The target is a thioredoxin domain-containing protein from Chitinophagaceae.

Target sequence: MRKTLSFICVLVATINCSAQTQVPSAAEVLKPVYAKAAKENKNVLLIFHASWCVWCRKMDSSLHDNAVKPLIDKNYVTTHLSVYESDNKKELENAGALEMLTKLGGADLGIPYWVVLDKNGKLLADAQNKPGENSGCPATEEEVAHFISVLKKTSSLTEPQLKVIEKRFRVNDQ

Starting binder: QSPEVREAKRKMKRIFRKMKKLVERMRQNPSGKEAQEIIFAGARLDRRGFRLVRKYRKKLTPEEYQQFARRLMELQQEVAQ

Predicted complex (target, then binder):
Amino acid sequence: MRKTLSFICVLVATINCSAQTQVPSAAEVLKPVYAKAAKENKNVLLIFHASWCVWCRKMDSSLHDNAVKPLIDKNYVTTHLSVYESDNKKELENAGALEMLTKLGGADLGIPYWVVLDKNGKLLADAQNKPGENSGCPATEEEVAHFISVLKKTSSLTEPQLKVIEKRFRVNDQ
Amino acid sequence: QSPEVREAKRKMKRIFRKMKKLVERMRQNPSGKEAQEIIFAGARLDRRGFRLVRKYRKKLTPEEYQQFARRLMELQQEVAQ
Repeated sequence: MRKTLSFICVLVATINCSAQTQVPSAAEVLKPVYAKAAKENKNVLLIFHASWCVWCRKMDSSLHDNAVKPLIDKNYVTTHLSVYESDNKKELENAGALEMLTKLGGADLGIPYWVVLDKNGKLLADAQNKPGENSGCPATEEEVAHFISVLKKTSSLTEPQLKVIEKRFRVNDQ
Repeated sequence: QSPEVREAKRKMKRIFRKMKKLVERMRQNPSGKEAQEIIFAGARLDRRGFRLVRKYRKKLTPEEYQQFARRLMELQQEVAQ
């Protein structure tokens, strides 16, 4: 007969979350991302997002689909930077991320905002399906066509592989 | 202001009102299934508002564009918790 679990919970363990909520700066996130991209000869898929953003989560779900994720991971190092968090959650933002988003031309265009960078941080393509128009999480035929065209020109994805990705993202148009 | 801008503002206000109703429904502590439906409805309204602001982007001042974009963001934050 097993006697028991100790019921003496260390109440102190419930106290602290201050130092554990500190997030890395944008530069700290991107340094290993660029290193991995260079080592594996891949481009970077960078997604600006926020914790409250439903469409950012839909984008992540689409990228993590079982048929899509292997194709993306073989061709890109994918990462995120957090921007536009609410005033009581500003600590979730990566320092410098909003400045970087602005320099990339994505300020005030909504999120998710994604870019493709080469291993040296050079902008190759972005979410703007027309100048000043952020496609966001691709869903409509036009938005997905833009995304697929970007993937085609910034990766080695074949037409059948691009079709798999296209079909998954079109599901978001529901 | 132009008739197109007035119409865009009326459409945006209608979207905001619908999103505020979703916020109120979320505050009633709905079931997990109902809460998910409210969040998805909010995401559809947010997307509609986002596309509307893009459509009239060149006919809005930068300040008006930012005001609408921030308002959508605030309401979606509230709907999604």

Every structure and binding outcome here is a computed prediction, and none has been measured.

## Trial 1: A43M

There is reason to expect that A43M weakens binding. In the binder's second helix, A43 rests against the target's V54, and its backbone hydrogen-bonds to the target's W55. With methionine there, the complex cannot be modelled reliably. A backbone hydrogen bond requires a close approach, which may leave little room for a longer side chain. The starting design remains the incumbent, the best design so far.

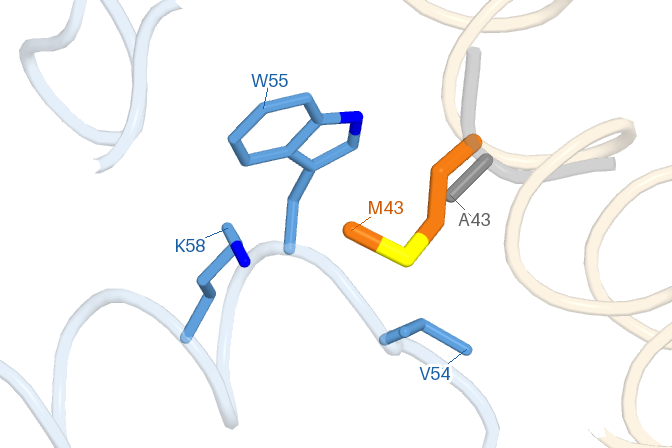
A43M near target V54, W55 and K58, with the old side chain gray, the new one orange and target residues blue. The close-ups each come from a single predicted structure, whose polar contacts are dashed; the discussion ignores those that don't recur across predictions.

## Trial 2: A43I

A43I against the incumbent: much weaker predicted binding. Isoleucine might seem a good hydrophobic partner for the target's V54, but it branches right beside the backbone, where space is probably tightest. No dependable docking emerges, and alanine stays.

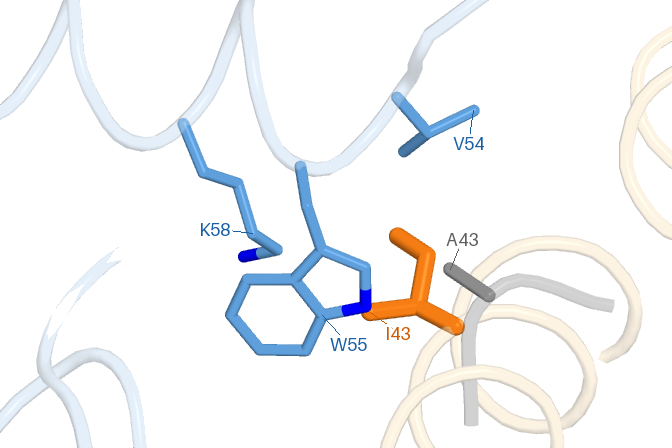
A43I near target V54, W55 and K58.

## Trial 3: A43L

The short version for A43L: likely much worse binding. Leucine branches one carbon farther out and suits a helix better than isoleucine, yet the binder's placement is again uncertain. That points to size more than shape, and the mutation is dropped.

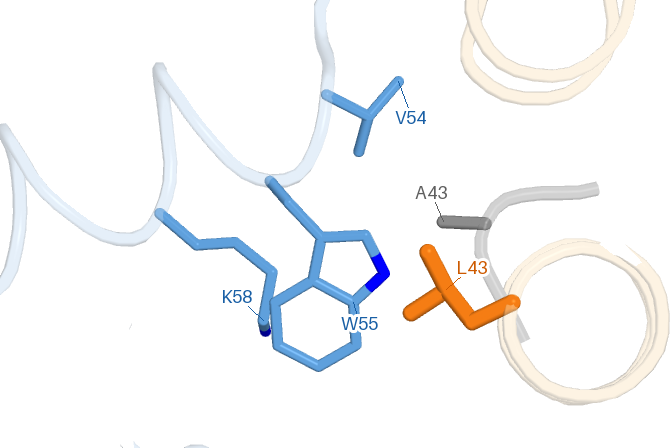
A43L beside target V54, W55 and K58.

## Trial 4: A43D

For A43D, the model expects binding to fall sharply. Aspartate is shorter than methionine but still larger than alanine, and it would bring a charge against the target's nonpolar V54. Once more there is no trustworthy complex, so the incumbent stands.

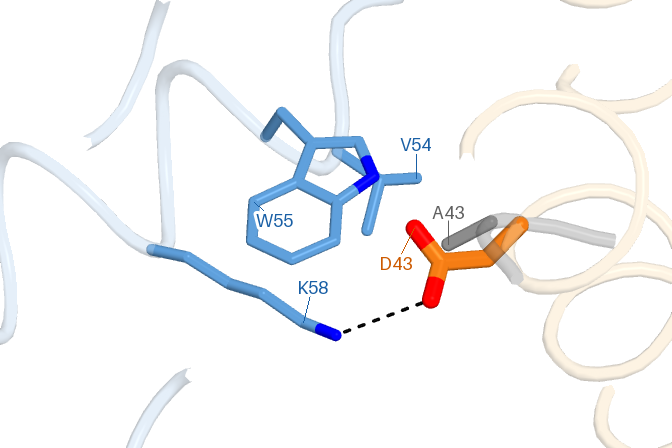
A43D with target V54, W55 and K58.

## Trial 5: R44Y

Scoring R44Y suggests better binding to the target. One step along the second helix, arginine only grazes the target's Q174, whereas tyrosine lies against the target's W55. An aromatic ring offers tryptophan a broad, flat partner, which plausibly accounts for the gain. The R44Y design becomes the incumbent.

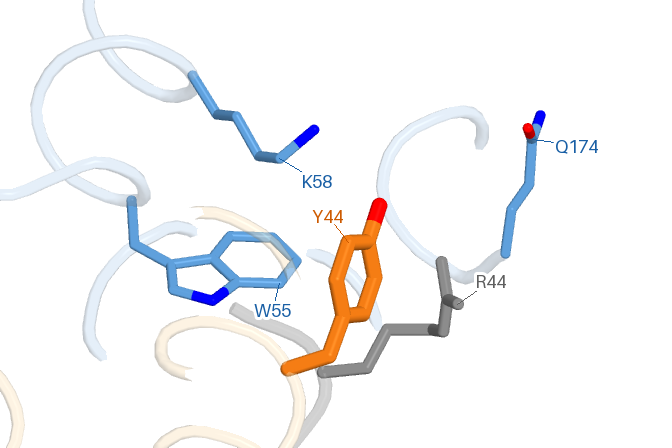
R44Y with target W55, K58 and Q174.

## Trial 6: D46E

Applied to the incumbent, D46E is predicted to favor binding strongly. Aspartate at this second-helix position has no consistent target contact, and glutamate just brushes the target's W52. Elsewhere, binder A69 comes to rest on target D108, while binder R54 loses its salt bridge to target E143.

These contacts do not readily explain so large a gain. Glutamate generally suits helices better than aspartate, so it may steady the helix or adjust how the binder sits. D46E joins R44Y in the incumbent.

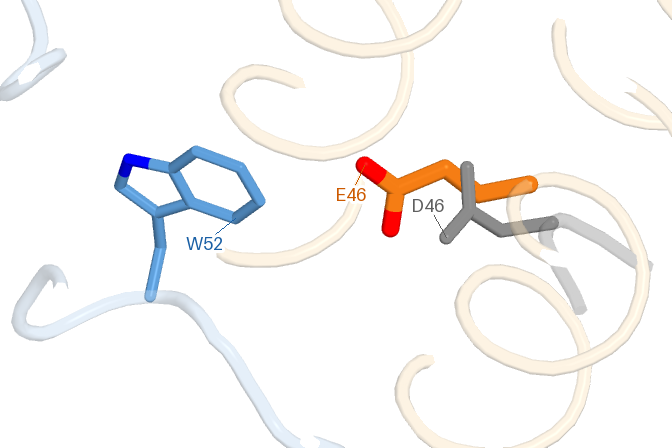
D46E beside target W52.

## Trial 7: M73W

There is reason to expect that M73W makes binding much weaker. In the third helix, methionine nestles against the target's W52 and Y84. Tryptophan keeps both contacts and also reaches the target's G110. Binder R54 regains its salt bridge to target E143, and binder Y65 meets target E133.

However, binder Y44 comes off target W55, and binder F50 leaves target L109 and G110. The rigid ring seems to make room for itself by displacing the second helix's hydrophobic contacts. Methionine is retained.

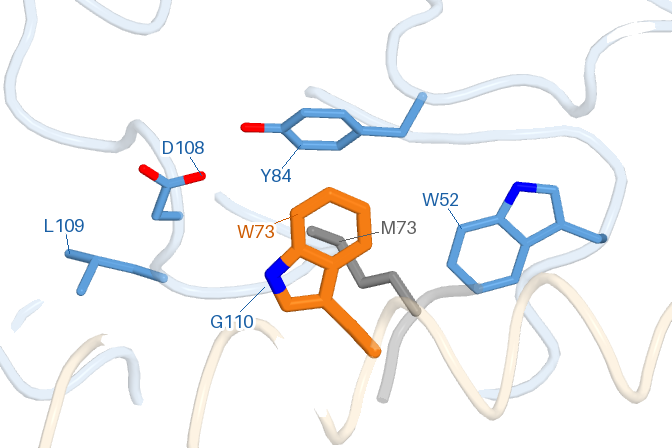
M73W among target W52, Y84, D108, L109 and G110.

## Trial 8: M73F

M73F against the incumbent: far weaker predicted binding. Phenylalanine is smaller than tryptophan, yet it yields no reliable bound arrangement. Together the two results suggest that the space by the target's W52 and Y84 suits a slim, flexible chain better than a ring. M73 stays.

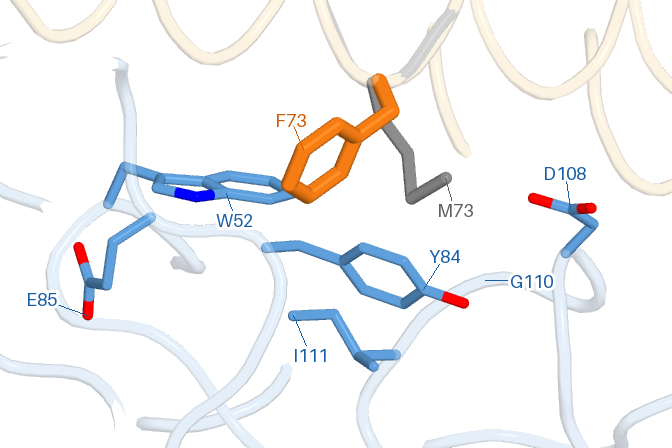
M73F, laid onto the earlier design's pose, near target W52, Y84, D108 and G110.

## Trial 9: R54G

The short version for R54G: likely better binding. In the binder's second helix, arginine leans on the target's E133 and N134 and hydrogen-bonds to the N134 backbone. Glycine gives these up, keeping only a light touch on the target's G132 and E133.

The lost contacts do not explain an improvement, and glycine usually destabilizes helices. One possibility is that removing a long side chain lets the binder settle more comfortably against this loop. R54G is carried forward with R44Y and D46E.

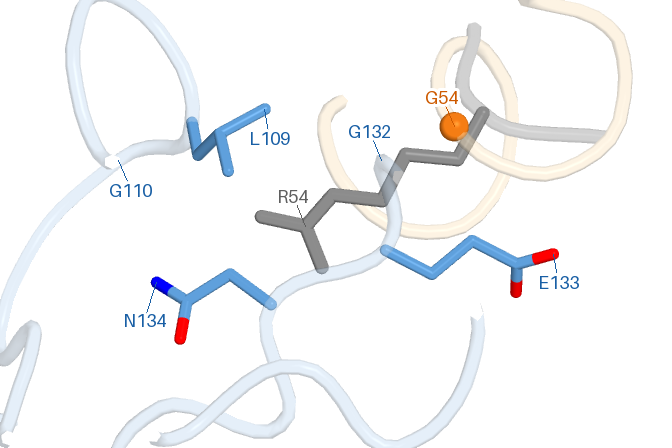
R54G near target L109, G110, G132, E133 and N134.

## Trial 10: E74K

For E74K, the model expects binding to hold about level. Glutamate at this third-helix position has no lasting target contact, while lysine forms a salt bridge with the target's D87. Binder R57 also gains a hydrogen bond to the backbone of target G132. Exposed polar contacts often barely repay the cost of shedding water, which may be the case here. The incumbent keeps E74.

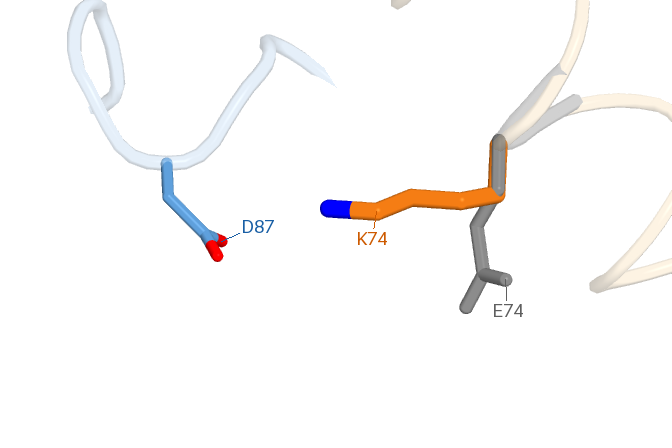
E74K with target D87.

## Trial 11: R57K

Scoring R57K suggests essentially unchanged binding. Arginine and lysine both reach from the second helix to lie against the target's G132. Either long, positively charged side chain appears adequate for this contact, and R57 is kept.

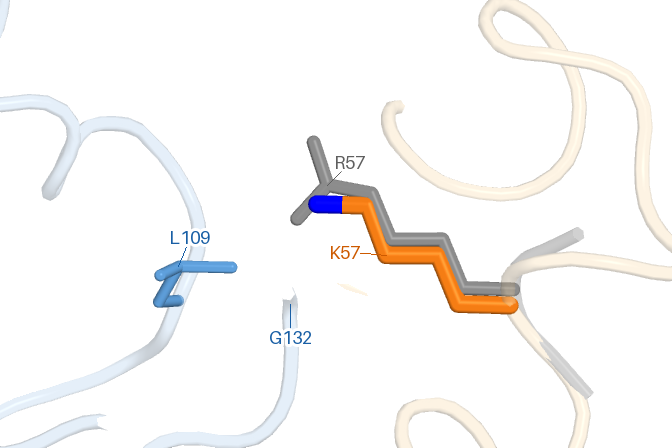
R57K near target L109 and G132.

## Trial 12: F40L

Applied to the incumbent, F40L is predicted to be roughly binding-neutral. Phenylalanine in the second helix sits against the target's V54, while leucine only skims that residue and the target's K58. Loosening this contact costs little, so the ring is probably not essential. The incumbent retains F40.

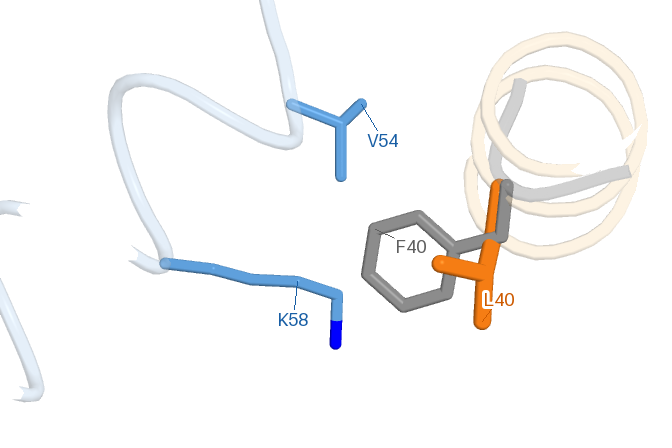
F40L beside target V54 and K58.

## Trial 13: E7R

There is reason to expect that E7R leaves binding about where it is. The position lies in the binder's first helix, and neither residue makes a stable contact with the target. Reversing a charge away from the interface seems to matter little, and the mutation is not adopted.

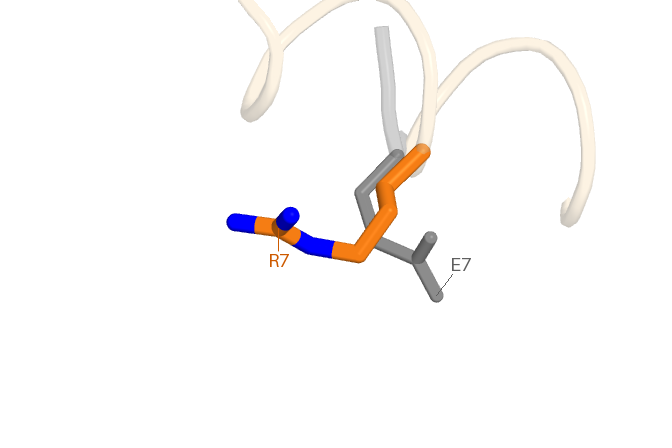
E7R, with no target residue close enough to be drawn.

## Trial 14: R47F

R47F against the incumbent: much weaker predicted binding. From the second helix, R47 lies along the target's W55, hydrogen-bonds to the backbone of its C137 and forms a salt bridge with its E143. Phenylalanine could in principle pair with tryptophan, but it can make neither polar interaction. The prediction settles on no convincing complex, and arginine stays.

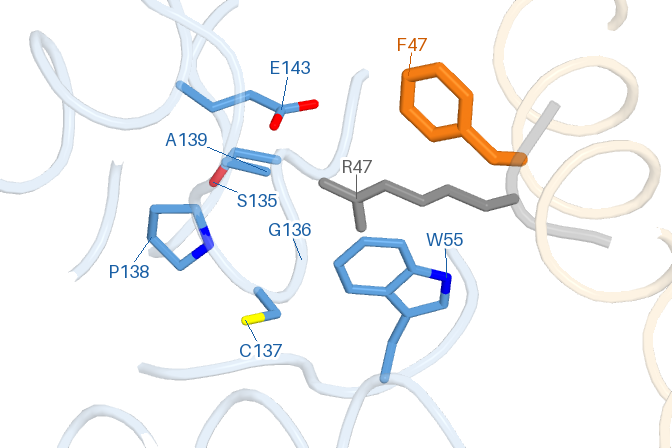
R47F near target W55, E143 and the loop from S135 to A139.

## Trial 15: R47I

The short version for R47I: likely far worse binding. Isoleucine lacks arginine's reach, charge and hydrogen-bond donors, and the docking is again unreliable. With both aromatic and aliphatic replacements faring poorly, hydrophobic surface alone appears insufficient here. The incumbent is unchanged.

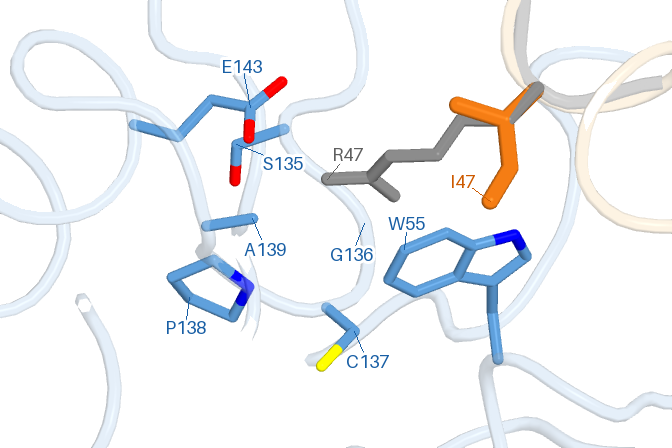
R47I, laid onto the earlier design's pose, near target W55, C137 and E143.

## Trial 16: A43Q

For A43Q, the model expects binding to drop steeply. Alanine still contacts the target's V54 and W55 in the incumbent, whereas the glutamine variant cannot be placed with confidence. Hydrophobic, charged and neutral polar replacements have all lost ground, and all are larger than alanine. Crowding is the simplest inference, and A43 remains.

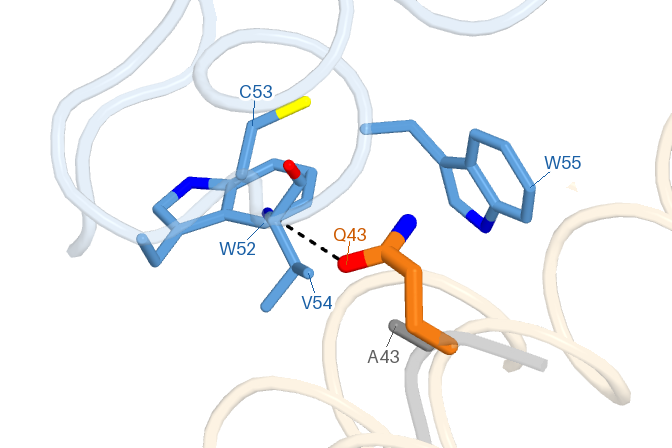
A43Q beside target W52, C53, V54 and W55.

## Trial 17: Q77R

Scoring Q77R suggests little change in binding. In the third helix, both glutamine and arginine touch the target's W52 and S86 and hydrogen-bond to the backbone of its Y84. Arginine does the same job without finding a partner for its charge, which fits the level outcome. Q77 is kept.

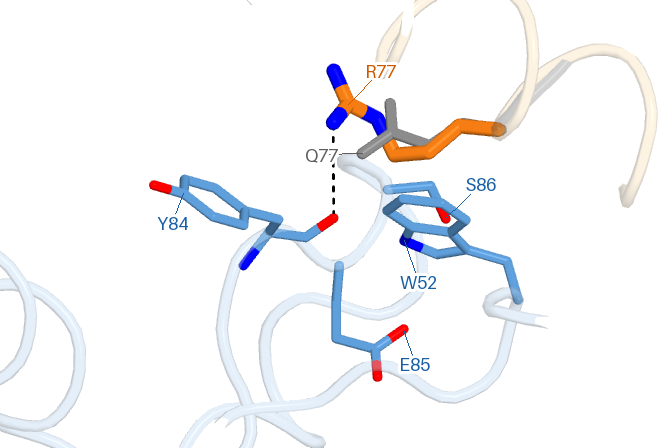
Q77R with target W52, Y84, E85 and S86.

## What the predictions favor

The best design carries R44Y, D46E and R54G. Its interface is modelled with confidence, and it is predicted to bind much better than the starting design.

Final binder: QSPEVREAKRKMKRIFRKMKKLVERMRQNPSGKEAQEIIFAGAYLERRGFRLVGKYRKKLTPEEYQQFARRLMELQQEVAQ

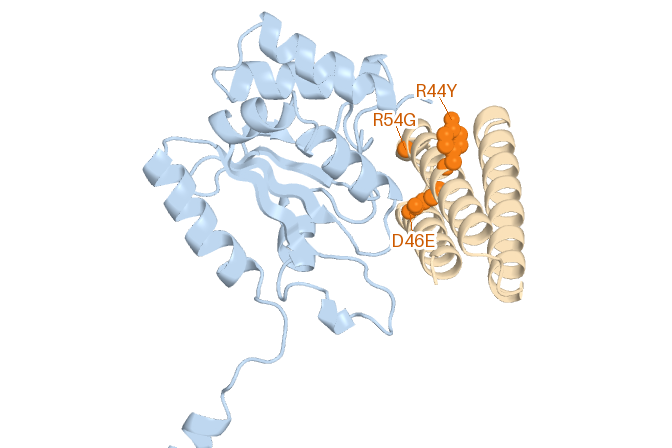
The final complex, with the target pale blue, the binder pale orange and the side chains that differ from the start as orange spheres.

The predictions favor a binder whose second and third helices engage the target's two tryptophans, W55 and W52. Around the target's V54 and W55, they call for a small alanine at binder position 43 and an aromatic tyrosine at 44. At 47 they favor arginine, which links the target's W55, C137 and E143. Binder R51 adds another salt bridge to target E143, and binder F50 covers target L109 and G110, though neither position was varied.

In the third helix, flexible M73 suits the target's W52 and Y84, with glutamine or arginine at 77 supplying a hydrogen bond. Binder Q76 and A80 also meet target W52, while binder Y65, Q66, A69 and R70 gather around target D108. Of these neighbors of the two sites, only position 77 was tested.

Glutamate is preferred over aspartate at binder position 46, and glycine over arginine at 54, for reasons the contacts leave open. The substitutions tried at 7, 40, 57 and 74 make little predicted difference. What the predictions disfavor is a larger side chain at 43, a hydrophobic replacement for R47 or an aromatic ring at 73.